The binder covered a patch of a nuclear transport factor 2 family protein from Bacteroidota made up of several strands, their adjoining loops and a short helical stretch. One side of the patch was rich in arginine and lysine, with aromatic rings among them, while the other mixed acidic side chains with exposed leucine and proline.

Target sequence: MKKICLFLLLIVAIFSGYSQDSETSDEQQIKNVINLFFKSLETRDTVLMKQTTMVEAQIWRRRNYKQPVEVDMRFSKDDLPLMPTDPKITEIPTRVDVLAGEGIAVAYAPYNLWEDGEFSHCGIDVFTLFEINGHWKIVSTAYTVERENCDESTGEN

The starting design was a minibinder of 64 residues: EEYFDALDPLDEEEYQRLLKAEAALEKRVNANPNASEADKKKLKRFKRQAKRHQLRQQLKQQQQ

Predicted structure:
Amino acid sequence: MKKICLFLLLIVAIFSGYSQDSETSDEQQIKNVINLFFKSLETRDTVLMKQTTMVEAQIWRRRNYKQPVEVDMRFSKDDLPLMPTDPKITEIPTRVDVLAGEGIAVAYAPYNLWEDGEFSHCGIDVFTLFEINGHWKIVSTAYTVERENCDESTGEN
Amino acid sequence: EEYFDALDPLDEEEYQRLLKAEAALEKRVNANPNASEADKKKLKRFKRQAKRHQLRQQLKQQQQ
């Protein structure tokens, strides 16, 4: 008798612990996708990159340290074959501001970037995301590159 | 002083400057038995960046 009651309590606890919160905000899901994108750069993980980013995603670069300023574009698929030979990239945003609605989002993320532990540059990342089949995915990036006046913080005080 | 993007593409002028900087640094490092660790790390970085550019060029040609 007591063992059956204990078993039923465990089942209820499992289901209660398994119940999804009524709302996981789109903002939190989008921040998680962006964090996994940064992790893919650090670990050189092409599978994780493709999970977070459309292979057709455009990557727009504005090099603010150039005189005159230079702008170019490439596709995420152009970078994927090179990732196994990349250095360890640590890219850390100081904040991630998200606006989301109706299956689209933008994320604004000032960042610092280290290469194999050495500081490289800073700038601002802007991500455009779509919700596709219940999952958020990066469909384009645009970013600036600064070489001076970087705070080099990791986002914590 | 010379800055070359680690992850992002180099244009052709930047690539030629990287090759020149790499060759000059390699010559200094090879000529100095007491070459600094900073210079050795910088040389290794330049070589990696040049190889990454070459691979990117090869992959573009394969896609044509």
């Amino acid at each position: 008798m007591k063992k059956i009651c204990l078993f039923l309590l465990l089942i209820v606890a499992i289901f209660s612990g398994y119940s999804q919160d009524s709302e996981t905000s789109d903002e939190q899901q989008i921040k998680n996708v962006i964090n996994l994108f940064f992790k893919s750069l650090e670990t050189r993980d092409t599978v994780l990159m493709k999970q977070t980013t459309m292979v057709e995603a455009q990557i727009w670069r504005r090099r603010n340290y150039k005189q005159p300023v230079e702008v170019d574009m490439r596709f995420s698929k152009d970078d994927l074959p090179l990732m196994p030979t990349d250095p360890k990239i640590t890219e850390i945003p100081t904040r991630v501001d998200v606006l989301a609605g109706e299956g689209i989002a933008v994320a604004y993320a000032p960042y610092n970037l280290w290469e194999d532990g050495e500081f490289s540059h800073c700038g601002i990342d802007v991500f455009t995301l779509f919700e596709i089949n219940g999952h958020w995915k990066i469909v384009s990036t645009a970013y600036t590159v600064e070489r001076e006046n970087c705070d080099e913080s990791t986002g914590e005080n | 002083e010379e800055y070359f993007d680690a992850l992002d593409p180099l244009d052709e002028e930047e690539y030629q400057r990287l090759l020149k900087a790499e060759a000059a640094l390699e010559k200094r490092v090879n000529a100095n038995p007491n070459a600094s660790e900073a210079d050795k790390k910088k040389l290794k970085r330049f070589k990696r960046q040049a190889k990454r550019h070459q691979l990117r060029q090869q992959l573009k040609q394969q896609q044509q």

Its N-terminal loop lay across the target's strands, the beginning of its first helix faced the target's Arg63 and Lys66, and its second helix ran from the target's Glu115 and Asp116 to Asp79, Pro81 and Leu82. All structures and changes in binding described here were computed predictions, not measurements. Each design was made from, and compared with, the best one so far, called the reference.

The first design carried E14D/R17Q/R45F. In the starting binder, Glu14 formed salt bridges with the target's Arg63 and Lys66, Arg17 sat near the like charge of that lysine, and Arg45 lay against and paired with the target's Glu115. Predicted binding was weaker. The variant could not be placed on the target with confidence, so its contacts were unknown. A shorter acid at position 14 or the missing charge at 45 may have cost salt bridges, but the mutations could not be judged separately.

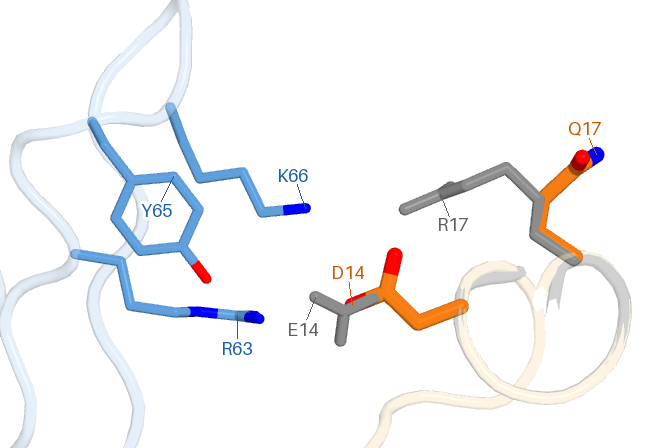
E14D and R17Q, laid onto the earlier design's pose near the target's Arg63, Tyr65 and Lys66, with old side chains in gray, new ones in orange and target residues in blue. Only one of the repeated predictions is pictured each time, with dashes for its possible hydrogen bonds; a bond that most other predictions lack is treated as absent in the text.

Next came E1N/Y3A/R52S. The binder's Glu1 had no lasting contact, whereas its Tyr3 rested on the target's Tyr65 and Arg147 and hydrogen-bonded to His121. Binder Arg52 paired with the target's Asp86, lay against Leu82 and hydrogen-bonded to that leucine's backbone. This combination also weakened predicted binding, and no reliable pose emerged. Trimming two large, well-connected side chains was a plausible cause, though their shares were unknown.

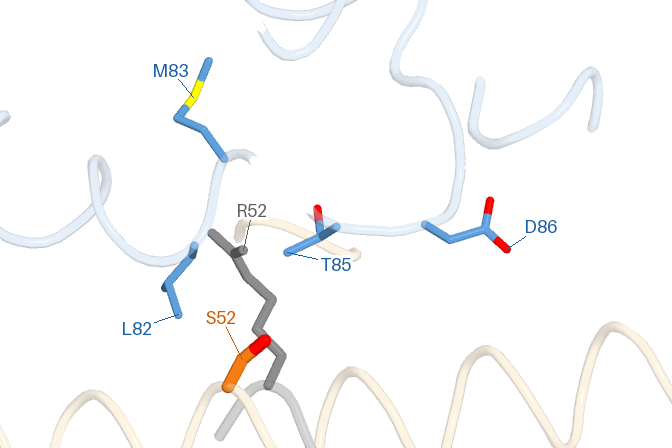
R52S beside the target's Leu82, Met83, Thr85 and Asp86.

D5E lengthened a binder loop aspartate that formed a salt bridge with the target's Arg61. Predicted binding became stronger, and this design became the reference. Glu5 paired with both Arg61 and Arg63 of the target, hydrogen-bonded to Tyr65, and nestled against Tyr65 and Val145. The extra methylene probably let the same negative charge reach further into the basic patch while adding some nonpolar contact.

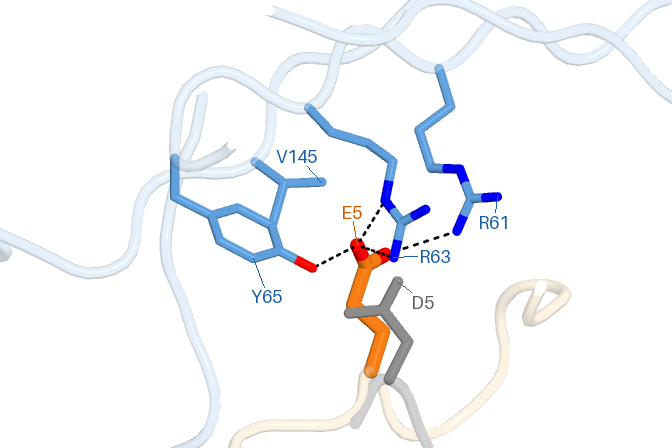
D5E with the target's Arg61, Arg63, Tyr65 and Val145.

E14R/R45Y/L59K changed the binder glutamate that paired with the target's Arg63 and Lys66, the arginine lying on the target's Glu115, and a second-helix leucine touching the target's Pro81 and Leu82. The prediction was for much weaker binding, with no trustworthy pose. Arg14 would have brought a positive charge toward basic residues and Lys59 a charge onto a nonpolar spot, but neither explanation was tested alone.

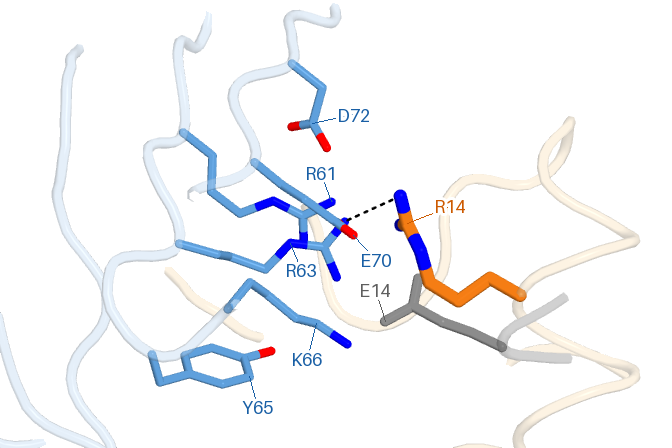
E14R near the target's Arg61, Arg63, Lys66 and Glu70.

In A6P/E22I/R48K, the binder's Ala6 had touched the target's Glu115, Glu22 in the first helix had made no regular contact, and Arg48 had rested on the target's Pro87 and paired with Asp116. Predicted binding strengthened, and all three mutations were carried into the new reference. Pro6 fitted against the target's Ile89, Glu115, Ser120 and His121, Lys48 kept the salt bridge, and Ile22 stayed clear of the target. Binder Gln49 gained a hydrogen bond to the target's Glu115, while Arg52 lost its bond to the Leu82 backbone. Proline may have filled out the contact and stiffened the loop, although the gain could only be assigned to the set.

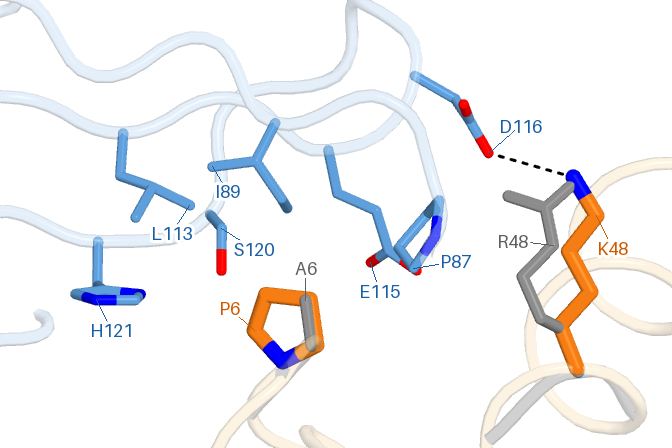
A6P and R48K with the target's Pro87, Ile89, Glu115, Asp116, Ser120 and His121.

E14Y put an aromatic ring in place of the first-helix glutamate that bridged to the target's Arg63 and Lys66. Binding was predicted to be far weaker. Tyr14 found no stable partner, and the binder's loop also suffered: Asp8 came off the target's Tyr143, and Pro9 lost its contacts with Arg61 and Arg74. This suggested that the charge pairing at position 14 helped to hold the neighbouring loop in place.

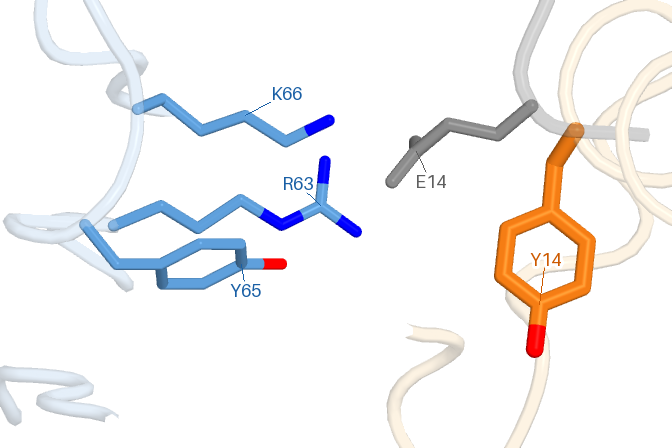
E14Y near the target's Arg63, Tyr65 and Lys66.

Y3E/P9K/L59M followed. In the reference, binder Tyr3 lay against the target's Tyr65, Ser120 and Arg147, with hydrogen bonds to Ser120 and His121. Binder Pro9 touched the target's Arg74 and hydrogen-bonded through its backbone to Arg61, and Leu59 covered the target's Pro81 and Leu82. Predicted binding fell sharply, and the pose was too uncertain to read. Removing the ring or placing a lysine beside target arginines could each have contributed.

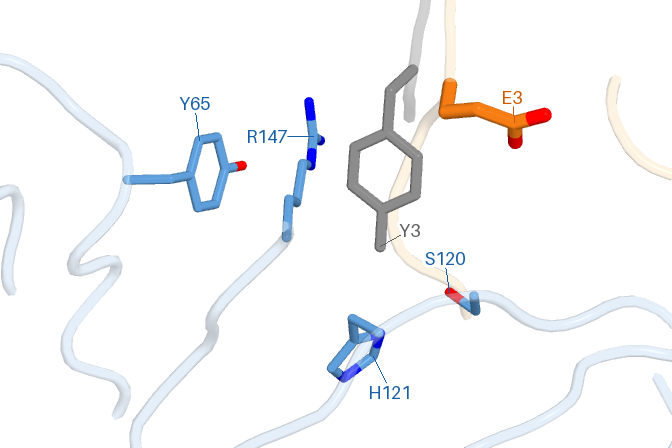
Y3E beside the target's Tyr65, Ser120, His121 and Arg147.

Y3A/E5D/P6G shrank three binder loop residues together: the tyrosine beside the target's Tyr65 and Arg147, the glutamate paired with Arg61 and Arg63, and the proline against Ile89, Glu115, Ser120 and His121. The result was much weaker predicted binding. Ala3 and Gly6 made only backbone hydrogen bonds, to the target's Arg147 and Glu115 respectively, and Asp5 merely grazed the surface. Binder Leu7 and Arg45 lost packing too, and new salt bridges from Asp11 to the target's Arg63 and Lys66 did not compensate. The loop had probably become too small and flexible to fit closely.

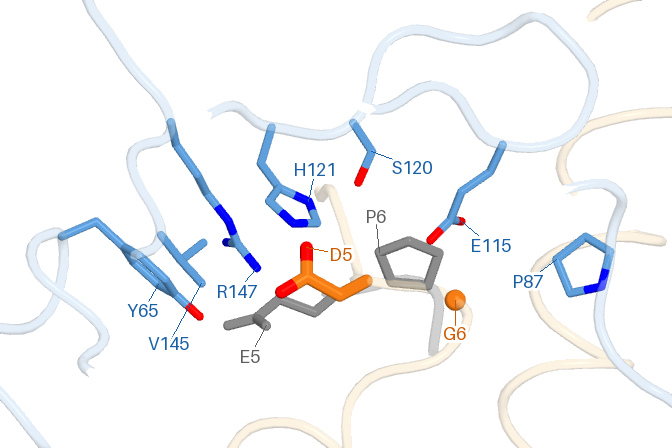
E5D and P6G near the target's Tyr65, Glu115, Ser120, His121 and Val145.

Y3E was then made alone, replacing the binder ring that met the target's Tyr65, Ser120, His121 and Arg147. Even by itself, it greatly weakened predicted binding. Glu3 was left with a backbone hydrogen bond to the target's Arg147, and binder Asp8 traded packing on Tyr143 for a salt bridge with Arg61. An acid might seem a good match for a nearby arginine, but this site appeared to need the tyrosine's broad face and hydrogen bonding.

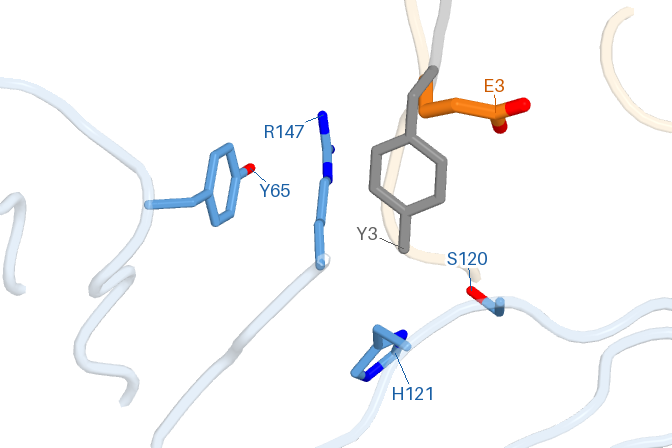
Y3E as a single mutation, with the target's Tyr65, Ser120, His121 and Arg147.

P6D exchanged the binder proline lying on the target's Ile89, Glu115, Ser120 and His121 for an acid. A large drop in predicted binding followed. Asp6 touched the target's Pro87 and Glu115, bringing two negative charges together. Binder Leu7 left Pro87, and Gln49 lost its hydrogen bond to Glu115. Repulsion, along with the loss of the proline's shape and rigidity, was the likely reason.

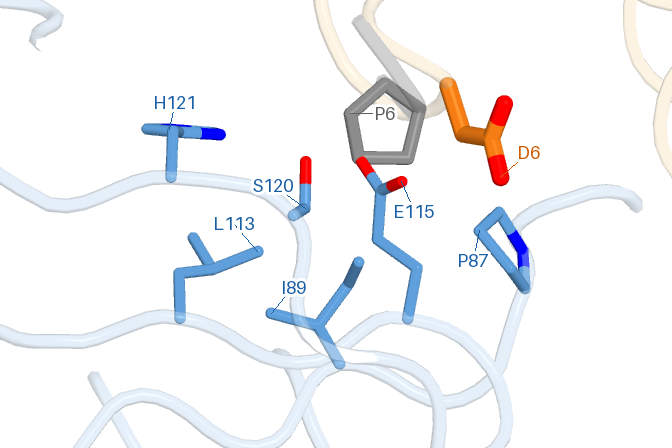
P6D among the target's Pro87, Ile89, Glu115, Ser120 and His121.

D8Y altered a binder loop aspartate that lay against the target's Arg61 and Tyr143, hydrogen-bonded to that tyrosine and formed a salt bridge with Arg74. Predicted binding came out weaker. Tyr8 leaned on both target arginines but lacked the polar links, and binder Gln49 lost its bond to the target's Glu115. The bulky ring may have been difficult to accommodate at this point in the loop.

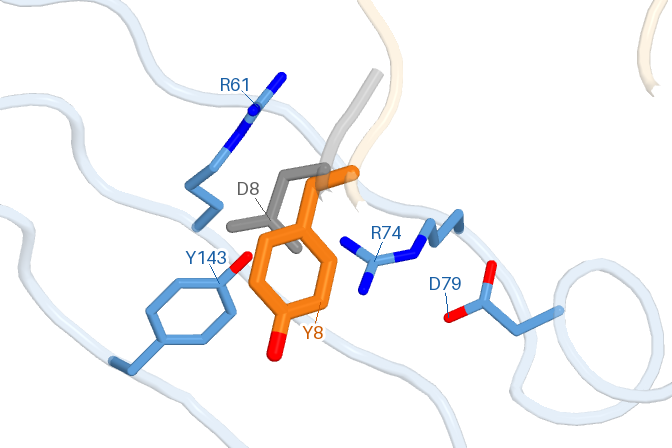
D8Y with the target's Arg61, Arg74, Asp79 and Tyr143.

R56E reversed the charge of a second-helix arginine that paired with the target's Asp79 and lay on Leu82, close to the like charge of Arg74. The variant was predicted to bind much more weakly. Glu56 kept only the Leu82 contact. In the binder's loop, Glu5 came off the target's Tyr65, and Asp8 switched its salt bridge from Arg74 to Arg61 and Arg63. Facing Asp79 with another acid probably cost more than was gained by removing a positive charge near Arg74.

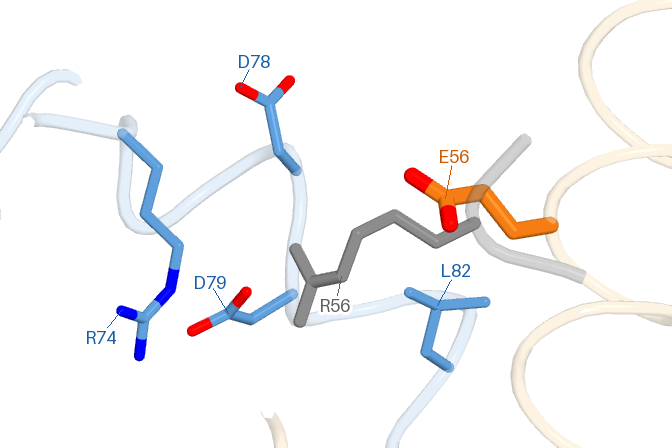
R56E near the target's Arg74, Asp78, Asp79 and Leu82.

D8G removed the side chain through which binder position 8 engaged the target's Arg61, Arg74 and Tyr143. Predicted binding was stronger, and the design took over as the reference. Gly8 only brushed those residues. Binder Arg45 gained contact with the target's Glu118, while Pro6 left Ile89 and Leu7 left Asp86 and Pro87. The contacts did not explain the gain. Glycine may have allowed a more relaxed backbone in a tight spot, which would also fit the result with tyrosine.

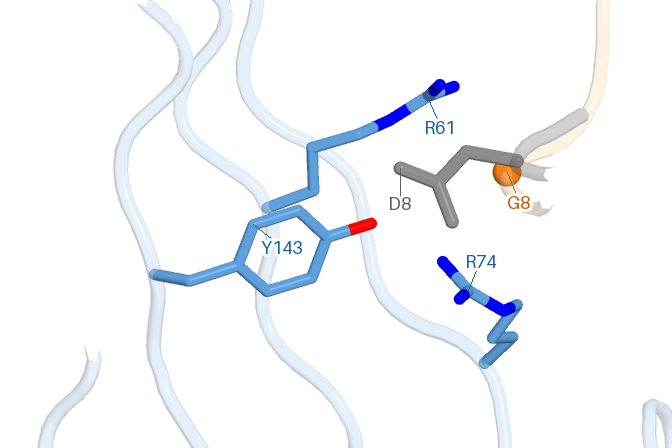
D8G beside the target's Arg61, Arg74 and Tyr143.

E5W placed a large aromatic residue where the binder's glutamate had paired with the target's Arg61 and Arg63 and touched Tyr65 and Val145. This weakened predicted binding greatly, and the pose shifted. Trp5 moved onto the target's Ile89 and Glu115, with backbone hydrogen bonds to Ser120 and His121. Binder Phe4 settled on the target's Tyr65, His121 and Val145, while Tyr3 lost Tyr65 and Ser120. The new nonpolar contacts seemed a poor substitute for the salt bridges and the original seating of the loop.

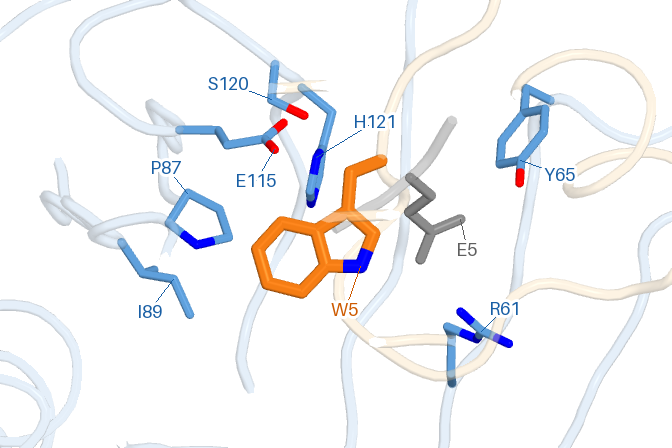
E5W with the target's Arg61, Tyr65, Ile89, Glu115, Ser120 and His121.

E5R gave a positive charge to the same binder position, where glutamate had faced the target's Arg61 and Arg63. Here too, predicted binding was far weaker. Arg5 lay only against the target's His121, and binder Tyr3 and Pro6 lost contacts around Ser120 and His121, although Asp11 picked up a salt bridge with Arg63. The target's arginines probably repelled the new side chain. Together with the aspartate and tryptophan variants, this suggested that both charge and reach mattered.

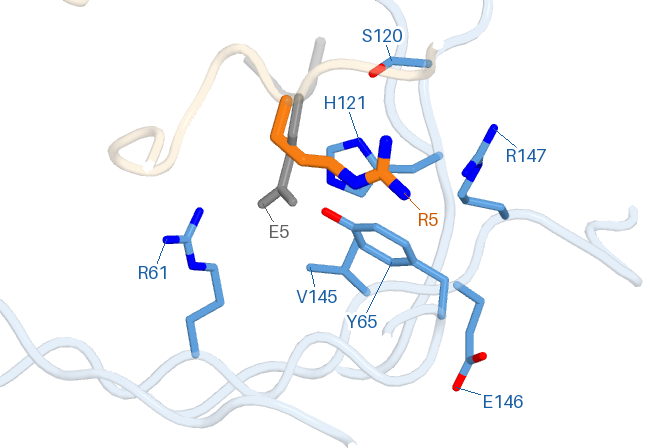
E5R near the target's Arg61, Tyr65, His121, Val145 and Arg147.

Y3D substituted a short acid for the binder tyrosine set among the target's Tyr65, Ser120, His121 and Arg147. Predicted binding declined. Like alanine and glutamate before it, Asp3 managed just a backbone hydrogen bond to the target's Arg147. Binder Pro6 moved from the target's Ser120 to Ile89, and Arg45 lost Glu118. The missing ring was again the simplest explanation.

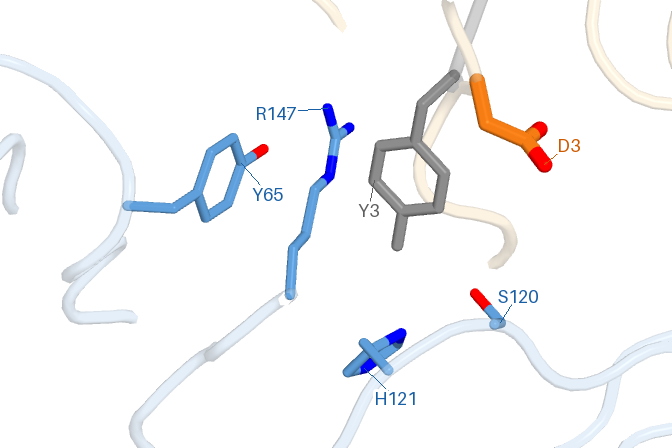
Y3D with the target's Tyr65, Ser120, His121 and Arg147.

R56L made a nonpolar residue of the binder arginine that paired with the target's Asp79 and lay on Leu82 near Arg74. The prediction was for weaker binding. Leu56 still touched the target's Leu82 but could not form the salt bridge. That pairing appeared to matter, since removing the positive charge was costly and reversing it, on an earlier reference, had been costlier.

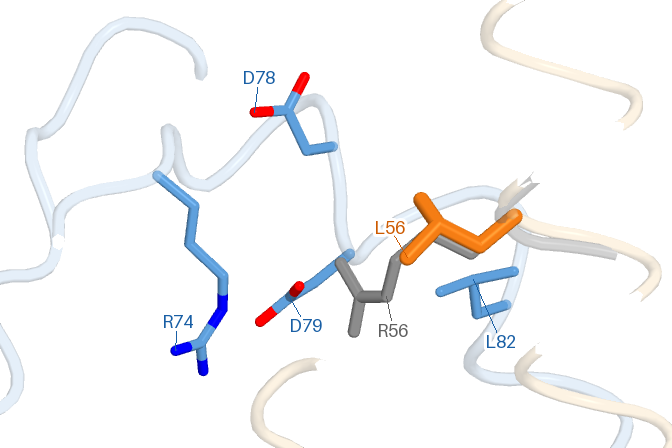
R56L near the target's Arg74, Asp78, Asp79 and Leu82.

D11A removed a binder loop acid whose only notable interaction in the reference was its closeness to the like charge of the target's Glu70. Predicted binding was essentially unchanged, and the reference was kept. Ala11 made no consistent contact, and binder Glu14 now lay near Glu70 instead. One unfavorable pairing may simply have replaced another.

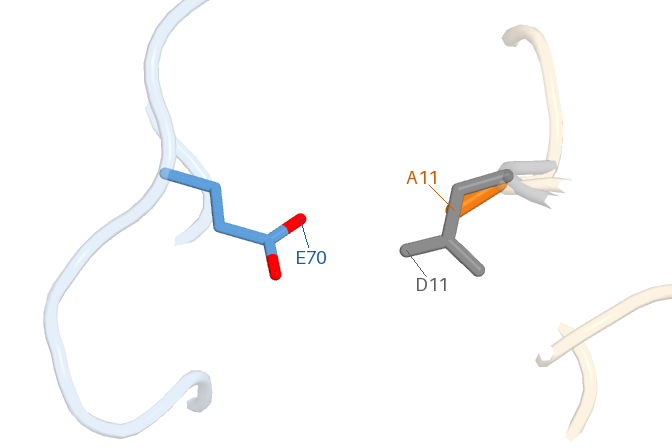
D11A beside the target's Glu70.

E14Y was made again, now with glycine at binder position 8, and once more replaced the glutamate paired with the target's Arg63 and Lys66. Much weaker binding was predicted. Tyr14 scarcely reached Arg63. In the binder's loop, Pro9 slid from the target's Arg61 and Arg74 to Arg63, Leu7 took over the backbone hydrogen bond to Arg61, and Glu5 left Val145. The similar result in both backgrounds supported a role for Glu14 in positioning the loop.

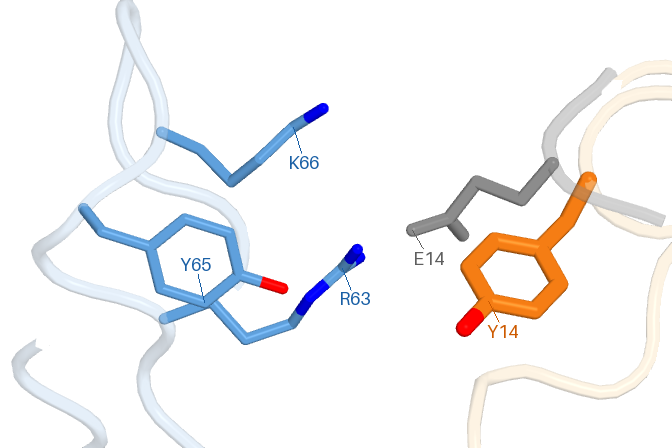
E14Y in the Gly8 background, near the target's Arg63, Tyr65 and Lys66.

The best design overall was the one obtained with D8G, which differed from the start by D5E/A6P/D8G/E22I/R48K. Its predicted binding was far stronger than that of the starting design, and its interface was modelled with confidence.

Final sequence: EEYFEPLGPLDEEEYQRLLKAIAALEKRVNANPNASEADKKKLKRFKKQAKRHQLRQQLKQQQQ

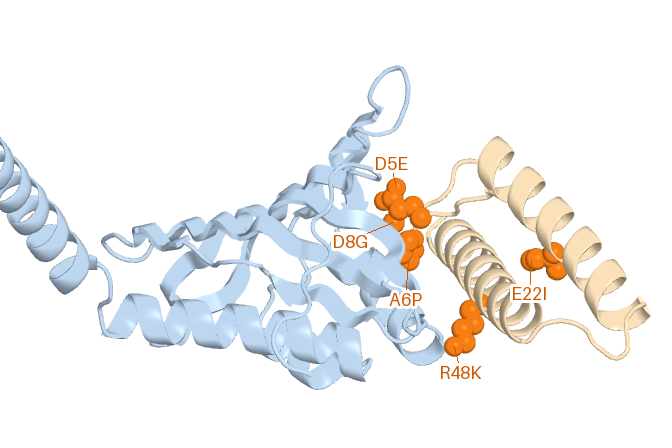
The final complex, with the target in pale blue, the binder in pale orange and the side chains that differ from the start as orange spheres.

Against this target, the predictions favored a closely fitted loop with acids directed at the basic patch. They preferred tyrosine at binder position 3, against the target's Tyr65, Ser120, His121 and Arg147, and glutamate at 5, long enough to reach both Arg61 and Arg63. Proline suited position 6 beside the target's Glu115, glycine suited 8, and glutamate at 14 paired with the target's Arg63 and Lys66. On the second helix, they favored arginine at 56 opposite the target's Asp79. The best design also kept basic residues at 45, 48 and 52 near the target's Glu115, Asp116 and Asp86, and leucines at 55 and 59 on Leu82 and Pro81, though none of these was tested singly. Position 11 tolerated alanine. The changes to avoid, by these predictions, were replacing the ring at 3 with an acid, putting an acid at 6, using a bulky aromatic at 5, 8 or 14, placing a positive charge at 5, and removing or reversing the positive charge at 56.